The target is a bacterial transcriptional regulator of the TetR family.

Target sequence: METKKQTRKTSSKTKELILEVAREIAAQKGVGQLTLEAVAEKAGISKGGLLYHFPGKKELIIALMDSYVAHLSQELYPEVEKFKGHPQALVLGFINWYKKFNGIAATNRTWGAAVFAVQSFDPQLMEPLHNWYRQLFEKIRGSGPDSLDTATAILAIEGLFMLSLYNLDHLTTEEKSRIIQHIEDRLLMRELSPKSLSE

Starting minibinder sequence: SEEEEDDAEHLSMIKDIQQDIVDLSKEIRDDTRAAIENGASDAELEDIADKLDALAFLHEDLGIVENVYFKARAERQ

All structures and binding effects described here are computed predictions, not measurements.

Relative to the starting design, which is the first template, F57→W makes the predicted interaction with the target weaker. F57 sits on the binder's second helix and rests against target S46. The tryptophan variant cannot be placed reliably, so a poor fit of the larger ring is only a possible explanation.

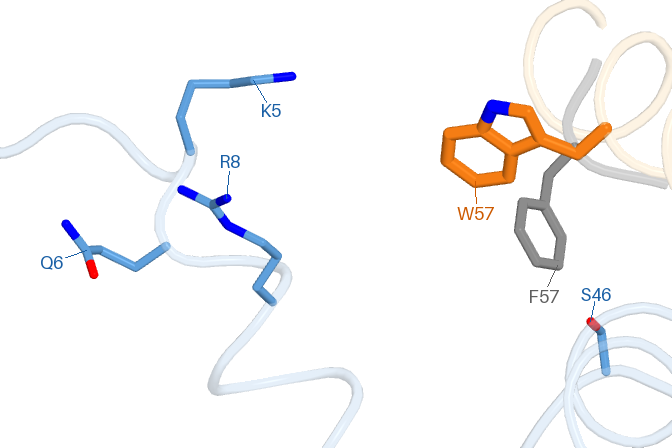
F57→W near target K5, Q6, R8 and S46, with the old side chain in gray, the new one in orange and target residues in blue. These views use one predicted model apiece and draw its polar contacts as dashes; the text follows the consensus of the predictions, so the two can differ.

When M13→Y is introduced into the template, predicted binding is greatly weakened. M13, on the binder's first helix, nestles among target L36, E37, K47 and L51. The variant has no dependable pose, which suggests that a rigid aromatic ring cannot follow this surface as flexible methionine does.

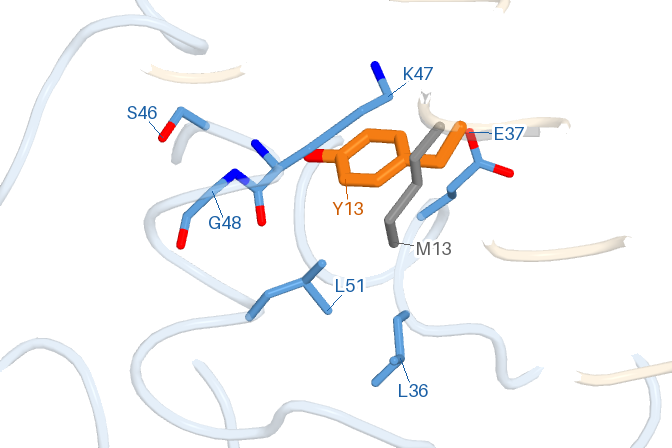
M13→Y laid onto the template's pose, among target L36, E37, K47 and L51.

In the next round, D61→T lowers predicted binding sharply. From the second helix, binder D61 hydrogen-bonds to target S46 and to the backbone of K47 and G48. A carboxylate suits the exposed backbone amides at the start of a helix, and neutral, branched threonine probably cannot reproduce that arrangement.

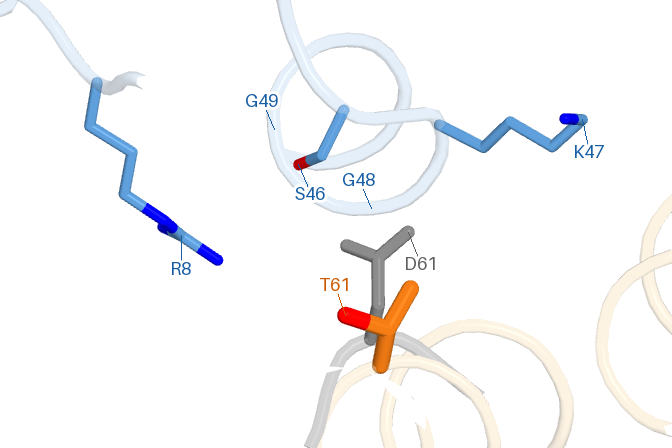
D61→T laid onto the template's pose, beside target S46, K47, G48 and G49.

Binding-wise, the D6→P variant is predicted to be impaired. Binder D6, on the first helix, lies against target G56 and hydrogen-bonds to the backbone of target K57, despite the like charge of target E59 nearby. Proline has no side-chain group to make that bond and may also distort the helix.

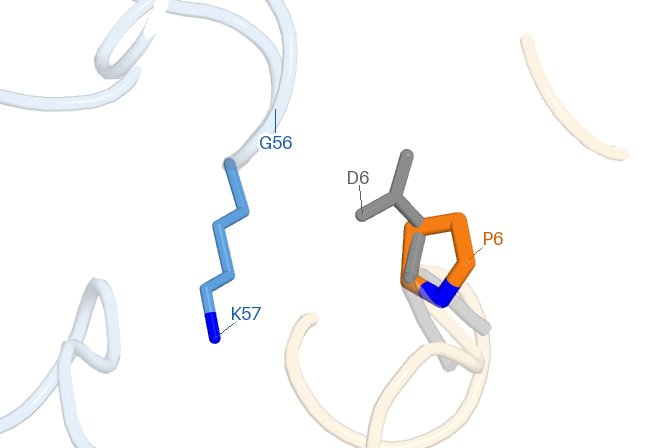
D6→P next to target G56 and K57.

Relative to the template, F57→K makes the modelled interaction stronger. The phenylalanine's contact with target S46 is lost, and the lysine finds no lasting partner, so the contacts do not explain the gain. The mutation is carried forward, giving a template with lysine at binder position 57.

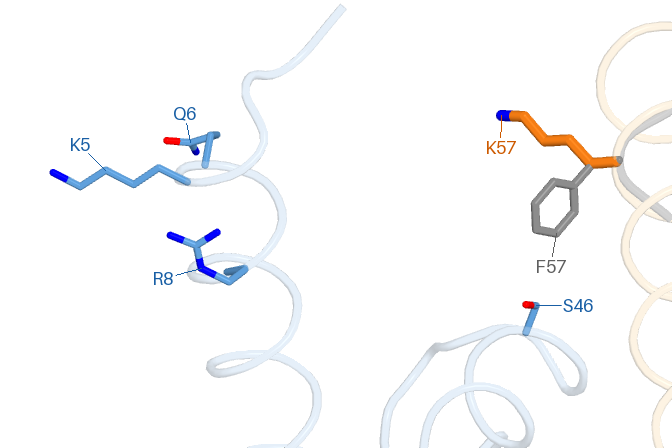
F57→K near target K5, Q6, R8 and S46.

When D16→L/I64→E is introduced into this template, predicted binding is severely weakened. The first mutation removes a first-helix acid close to target E37, which ought to ease repulsion. The second puts a charge on the second helix where isoleucine covers target G48. Burying a carboxylate there is a plausible cost, but neither mutation is tested alone and the variant's placement is uncertain.

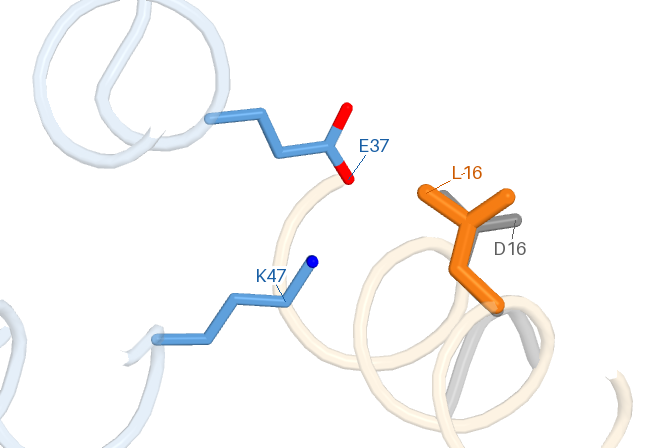
D16→L near target E37 and K47.

Here V68→D lowers computed binding by a wide margin. Binder V68, on the second helix, meets the nonpolar side chains of target L51 and P55. Aspartate would have to shed water to sit on that patch, with no polar partner in return, which may be why no convincing complex emerges.

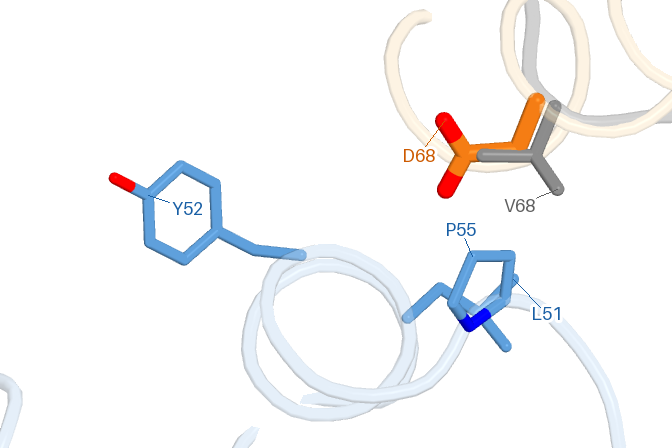
V68→D laid onto the template's pose, facing target L51, Y52 and P55.

The E9→R/M13→Y variant is heavily impaired in predicted binding. Binder E9, on the first helix, lies along target T35, L36 and E37 and hydrogen-bonds to the backbone of the latter two. Arginine would complement the charge of E37 but cannot accept those bonds. Since M13→Y is already very damaging alone, this round says little about the arginine itself.

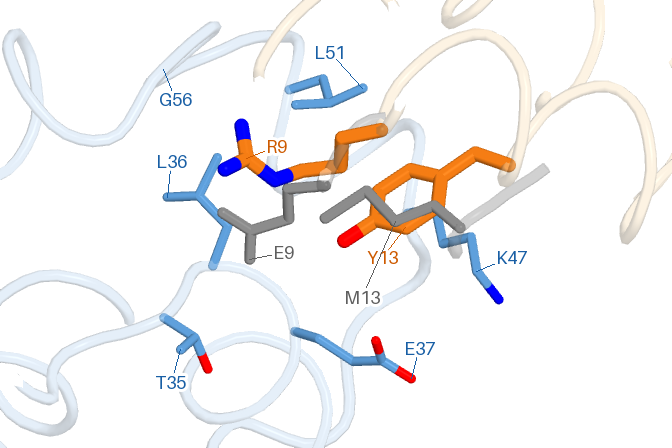
E9→R/M13→Y with target T35, L36, E37, K47 and L51.

Relative to the template, H10→L makes the predicted interaction much weaker. Binder H10, on the first helix, both touches target L51 and hydrogen-bonds to the backbone of target P55. Leucine could offer only the nonpolar contact, so the hydrogen bond or the ring's flat shape appears to matter.

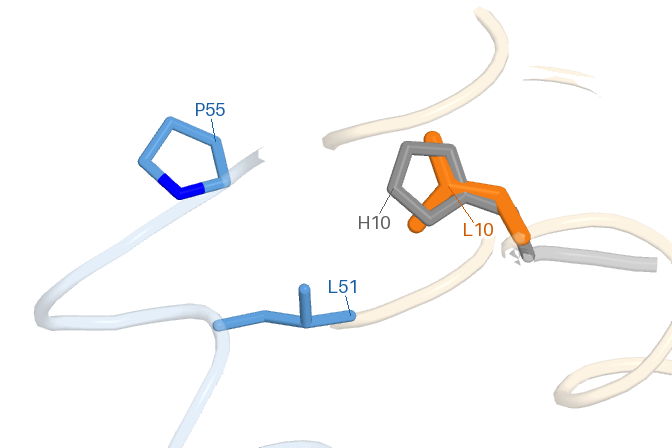
H10→L beside target L51 and P55.

When E2→G is introduced, modelled binding is left essentially unchanged, and the template stays as it is. At the start of the binder's first helix, E2 leans on target F121 but also sits near the like charge of target D122. Glycine makes no persistent contact. The lost packing and the relieved repulsion may cancel, or both may be minor.

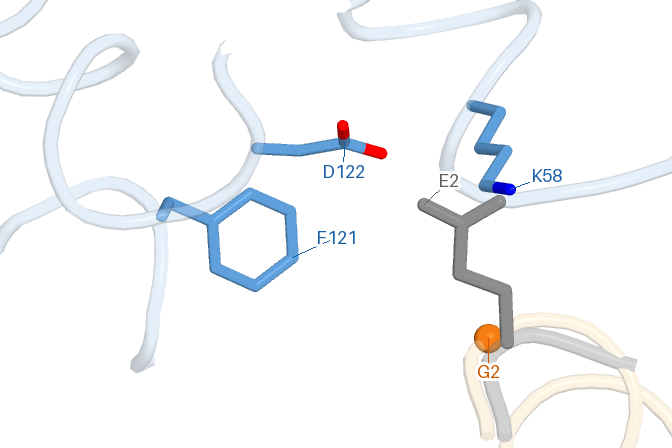
E2→G near target K58, F121 and D122.

Here E9→T keeps predicted binding about steady and is not adopted. Threonine still touches target L36 and E37, while giving up the T35 contact and the backbone hydrogen bonds. It also removes a negative charge beside target E37, which may offset those losses. In this template, the glutamate's hydrogen bonds appear dispensable.

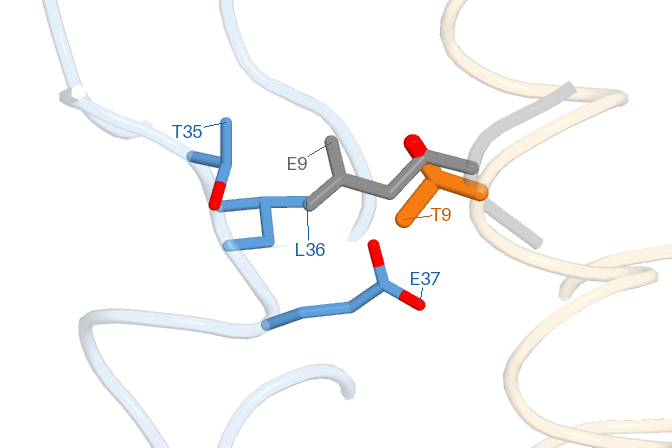
E9→T against target T35, L36 and E37.

Binding-wise, the D61→I variant is predicted to be badly impaired. In the current template, binder D61 hydrogen-bonds to target S46 and the backbone of G48, and an isoleucine side chain can do neither. With threonine also faring poorly, the site seems to need the carboxylate, although both replacements are β-branched and shape could contribute.

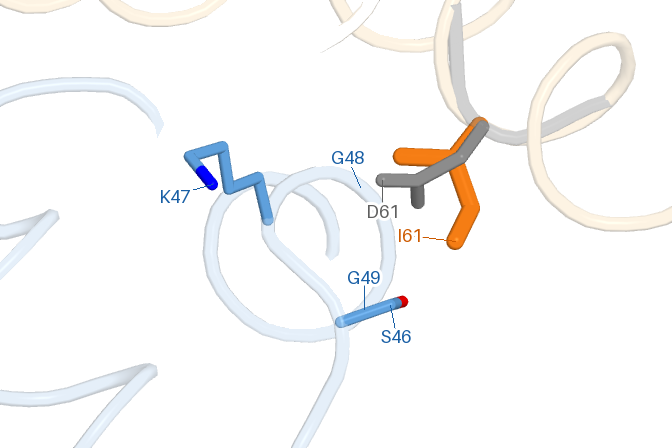
D61→I laid onto the template's pose, beside target S46, K47, G48 and G49.

Relative to the template, A54→N/K57→F makes the predicted interaction stronger, and the pair is carried forward. Neither of these second-helix positions has a stable target contact beforehand. Now N54 hydrogen-bonds to the backbone of target K4, while F57 lies against target Q6, T7, R8 and S46 and bonds to R8 through its own backbone. Target R8 also gains salt bridges with binder E60 and D61 and a contact with binder I64.

Because position 57 returns to its original residue, the new template differs from the starting design only by A54→N. The advantage over the start therefore belongs to the asparagine, which may help hold the target's N-terminal loop along the second helix. Whether N54 needs the phenylalanine beside it is untested.

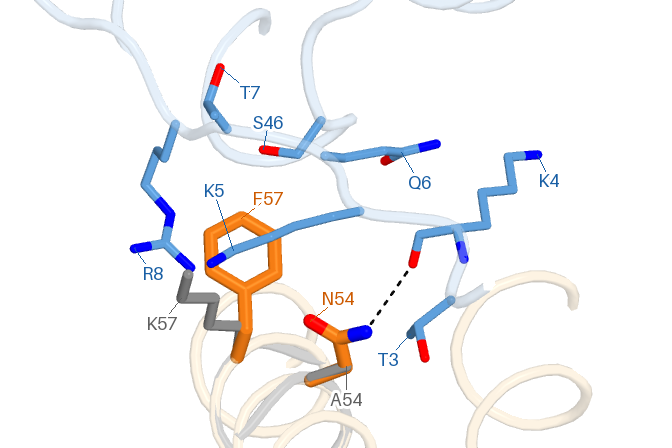
A54→N/K57→F with the old binder laid onto the new pose, alongside target T3 through R8 and S46.

When E2→F is introduced into that template, predicted binding is improved, and the variant becomes the template. Where glutamate touches only target F121, phenylalanine settles among target K57, K58, I61, F121 and L125. Binder E5 also gains packing and a salt bridge with target K57, and binder N54 adds a hydrogen bond to the backbone of target Q6. Glycine at position 2 also removes the repulsion from target D122, without benefit, so filling this largely hydrophobic pocket is the likelier source of the gain.

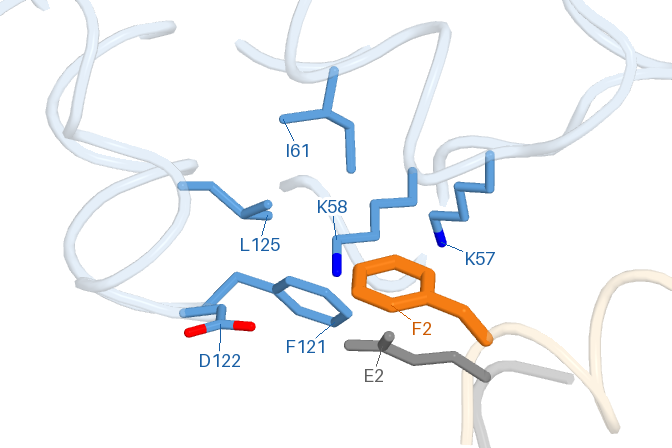
E2→F among target K57, K58, I61, F121, D122 and L125.

Here E9→K/M13→R lowers predicted binding steeply. Two basic residues might seem a good match for target E37. However, lysine cannot accept the hydrogen bonds that binder E9 takes from the backbone of target L36 and E37, and arginine brings a charge to the spot where M13 meets target L36 and L51. With no trustworthy pose and no single mutants, the two effects cannot be separated.

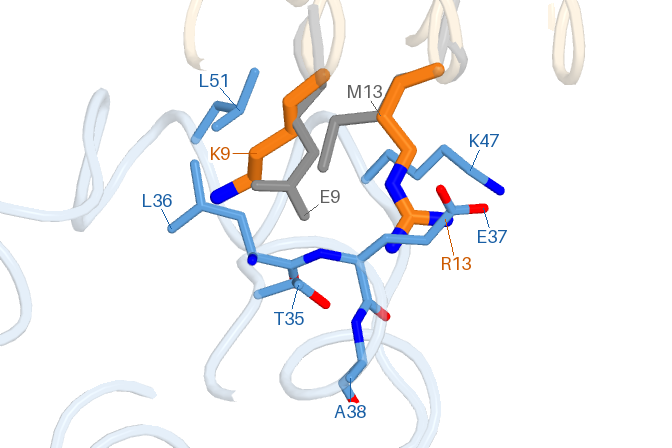
E9→K/M13→R laid onto the template's pose, with target T35, L36, E37, K47 and L51.

The D6→K variant is strongly impaired in computed binding. Reversing the charge could turn repulsion from target E59 into attraction, but it sacrifices the aspartate that fits against target G56 and bonds to the backbone of target K57. Together with the proline result, this suggests that a short hydrogen-bond acceptor matters more here than matching the neighboring charge.

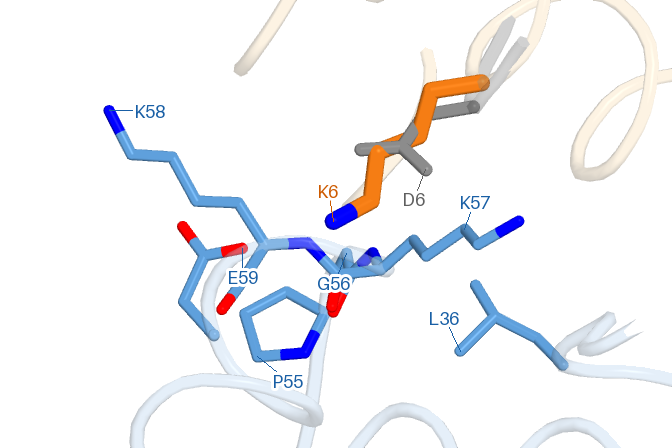
D6→K laid onto the template's pose, near target G56, K57, K58 and E59.

Relative to the template, which now carries F2 and N54, F57→W makes the predicted interaction neither clearly stronger nor weaker, and phenylalanine stays. Tryptophan keeps the contact with target R8 but loses Q6, T7 and S46, and binder N54 loses its bonds to the backbone of target K4 and Q6. These losses do not explain the level outcome. The same mutation is unfavorable in the starting design, so its effect seems to depend on the surrounding sequence.

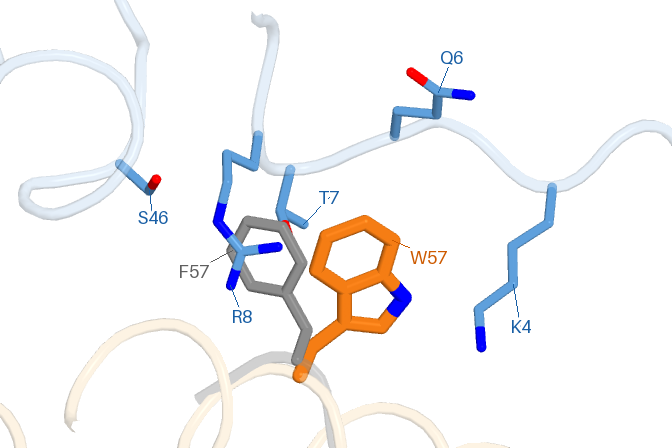
F57→W near target K4, Q6, T7, R8 and S46.

The best design overall is the starting sequence with E2→F/A54→N. It is predicted to bind far better than the start, and its interface is modelled with confidence.

Final sequence: SFEEEDDAEHLSMIKDIQQDIVDLSKEIRDDTRAAIENGASDAELEDIADKLDNLAFLHEDLGIVENVYFKARAERQ

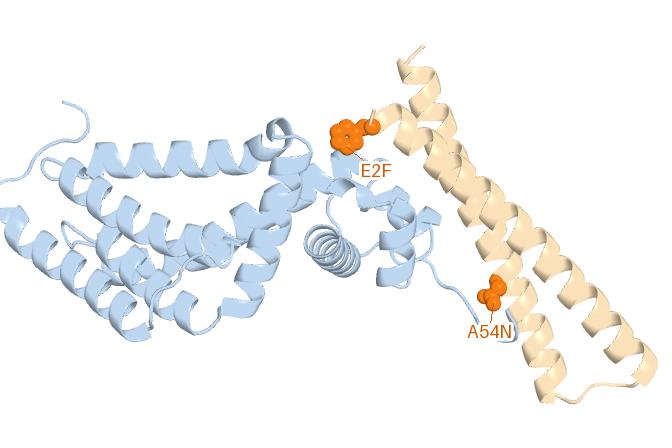
The whole final complex, with the target in pale blue, the binder in pale orange and the E2→F/A54→N side chains as orange spheres.

The predictions favor a binder with a nonpolar center over target L36, K47, G48, L51 and P55. Binder M13 and V68 supply it, together with I64 and the untested I17 and V65. Position 13 does best with flexible methionine, and position 68 with a small hydrophobic side chain. Around this center, the favored residues hydrogen-bond to the target's backbone: aspartate at binder positions 6 and 61, and histidine at 10.

At the edges, the predictions favor phenylalanine at binder position 2, in the pocket lined by target I61, F121 and L125, and asparagine at 54, against the target's N-terminal loop. Binder E5, D53 and E60 add salt bridges to target K57, K5 and R8, respectively, though none is tested by mutation. Binder position 9 accepts glutamate or threonine, and the preference at 57 depends on context, with phenylalanine a sound choice alongside N54.

The changes to avoid, by these predictions, are tyrosine at binder position 13, charges in the nonpolar center, and replacements at 6, 10 or 61 that give up a bond to the target's backbone. Adding basic residues merely to complement target E37 or E59 also finds no support, as every variant with a new positive charge beside them is predicted to bind far worse.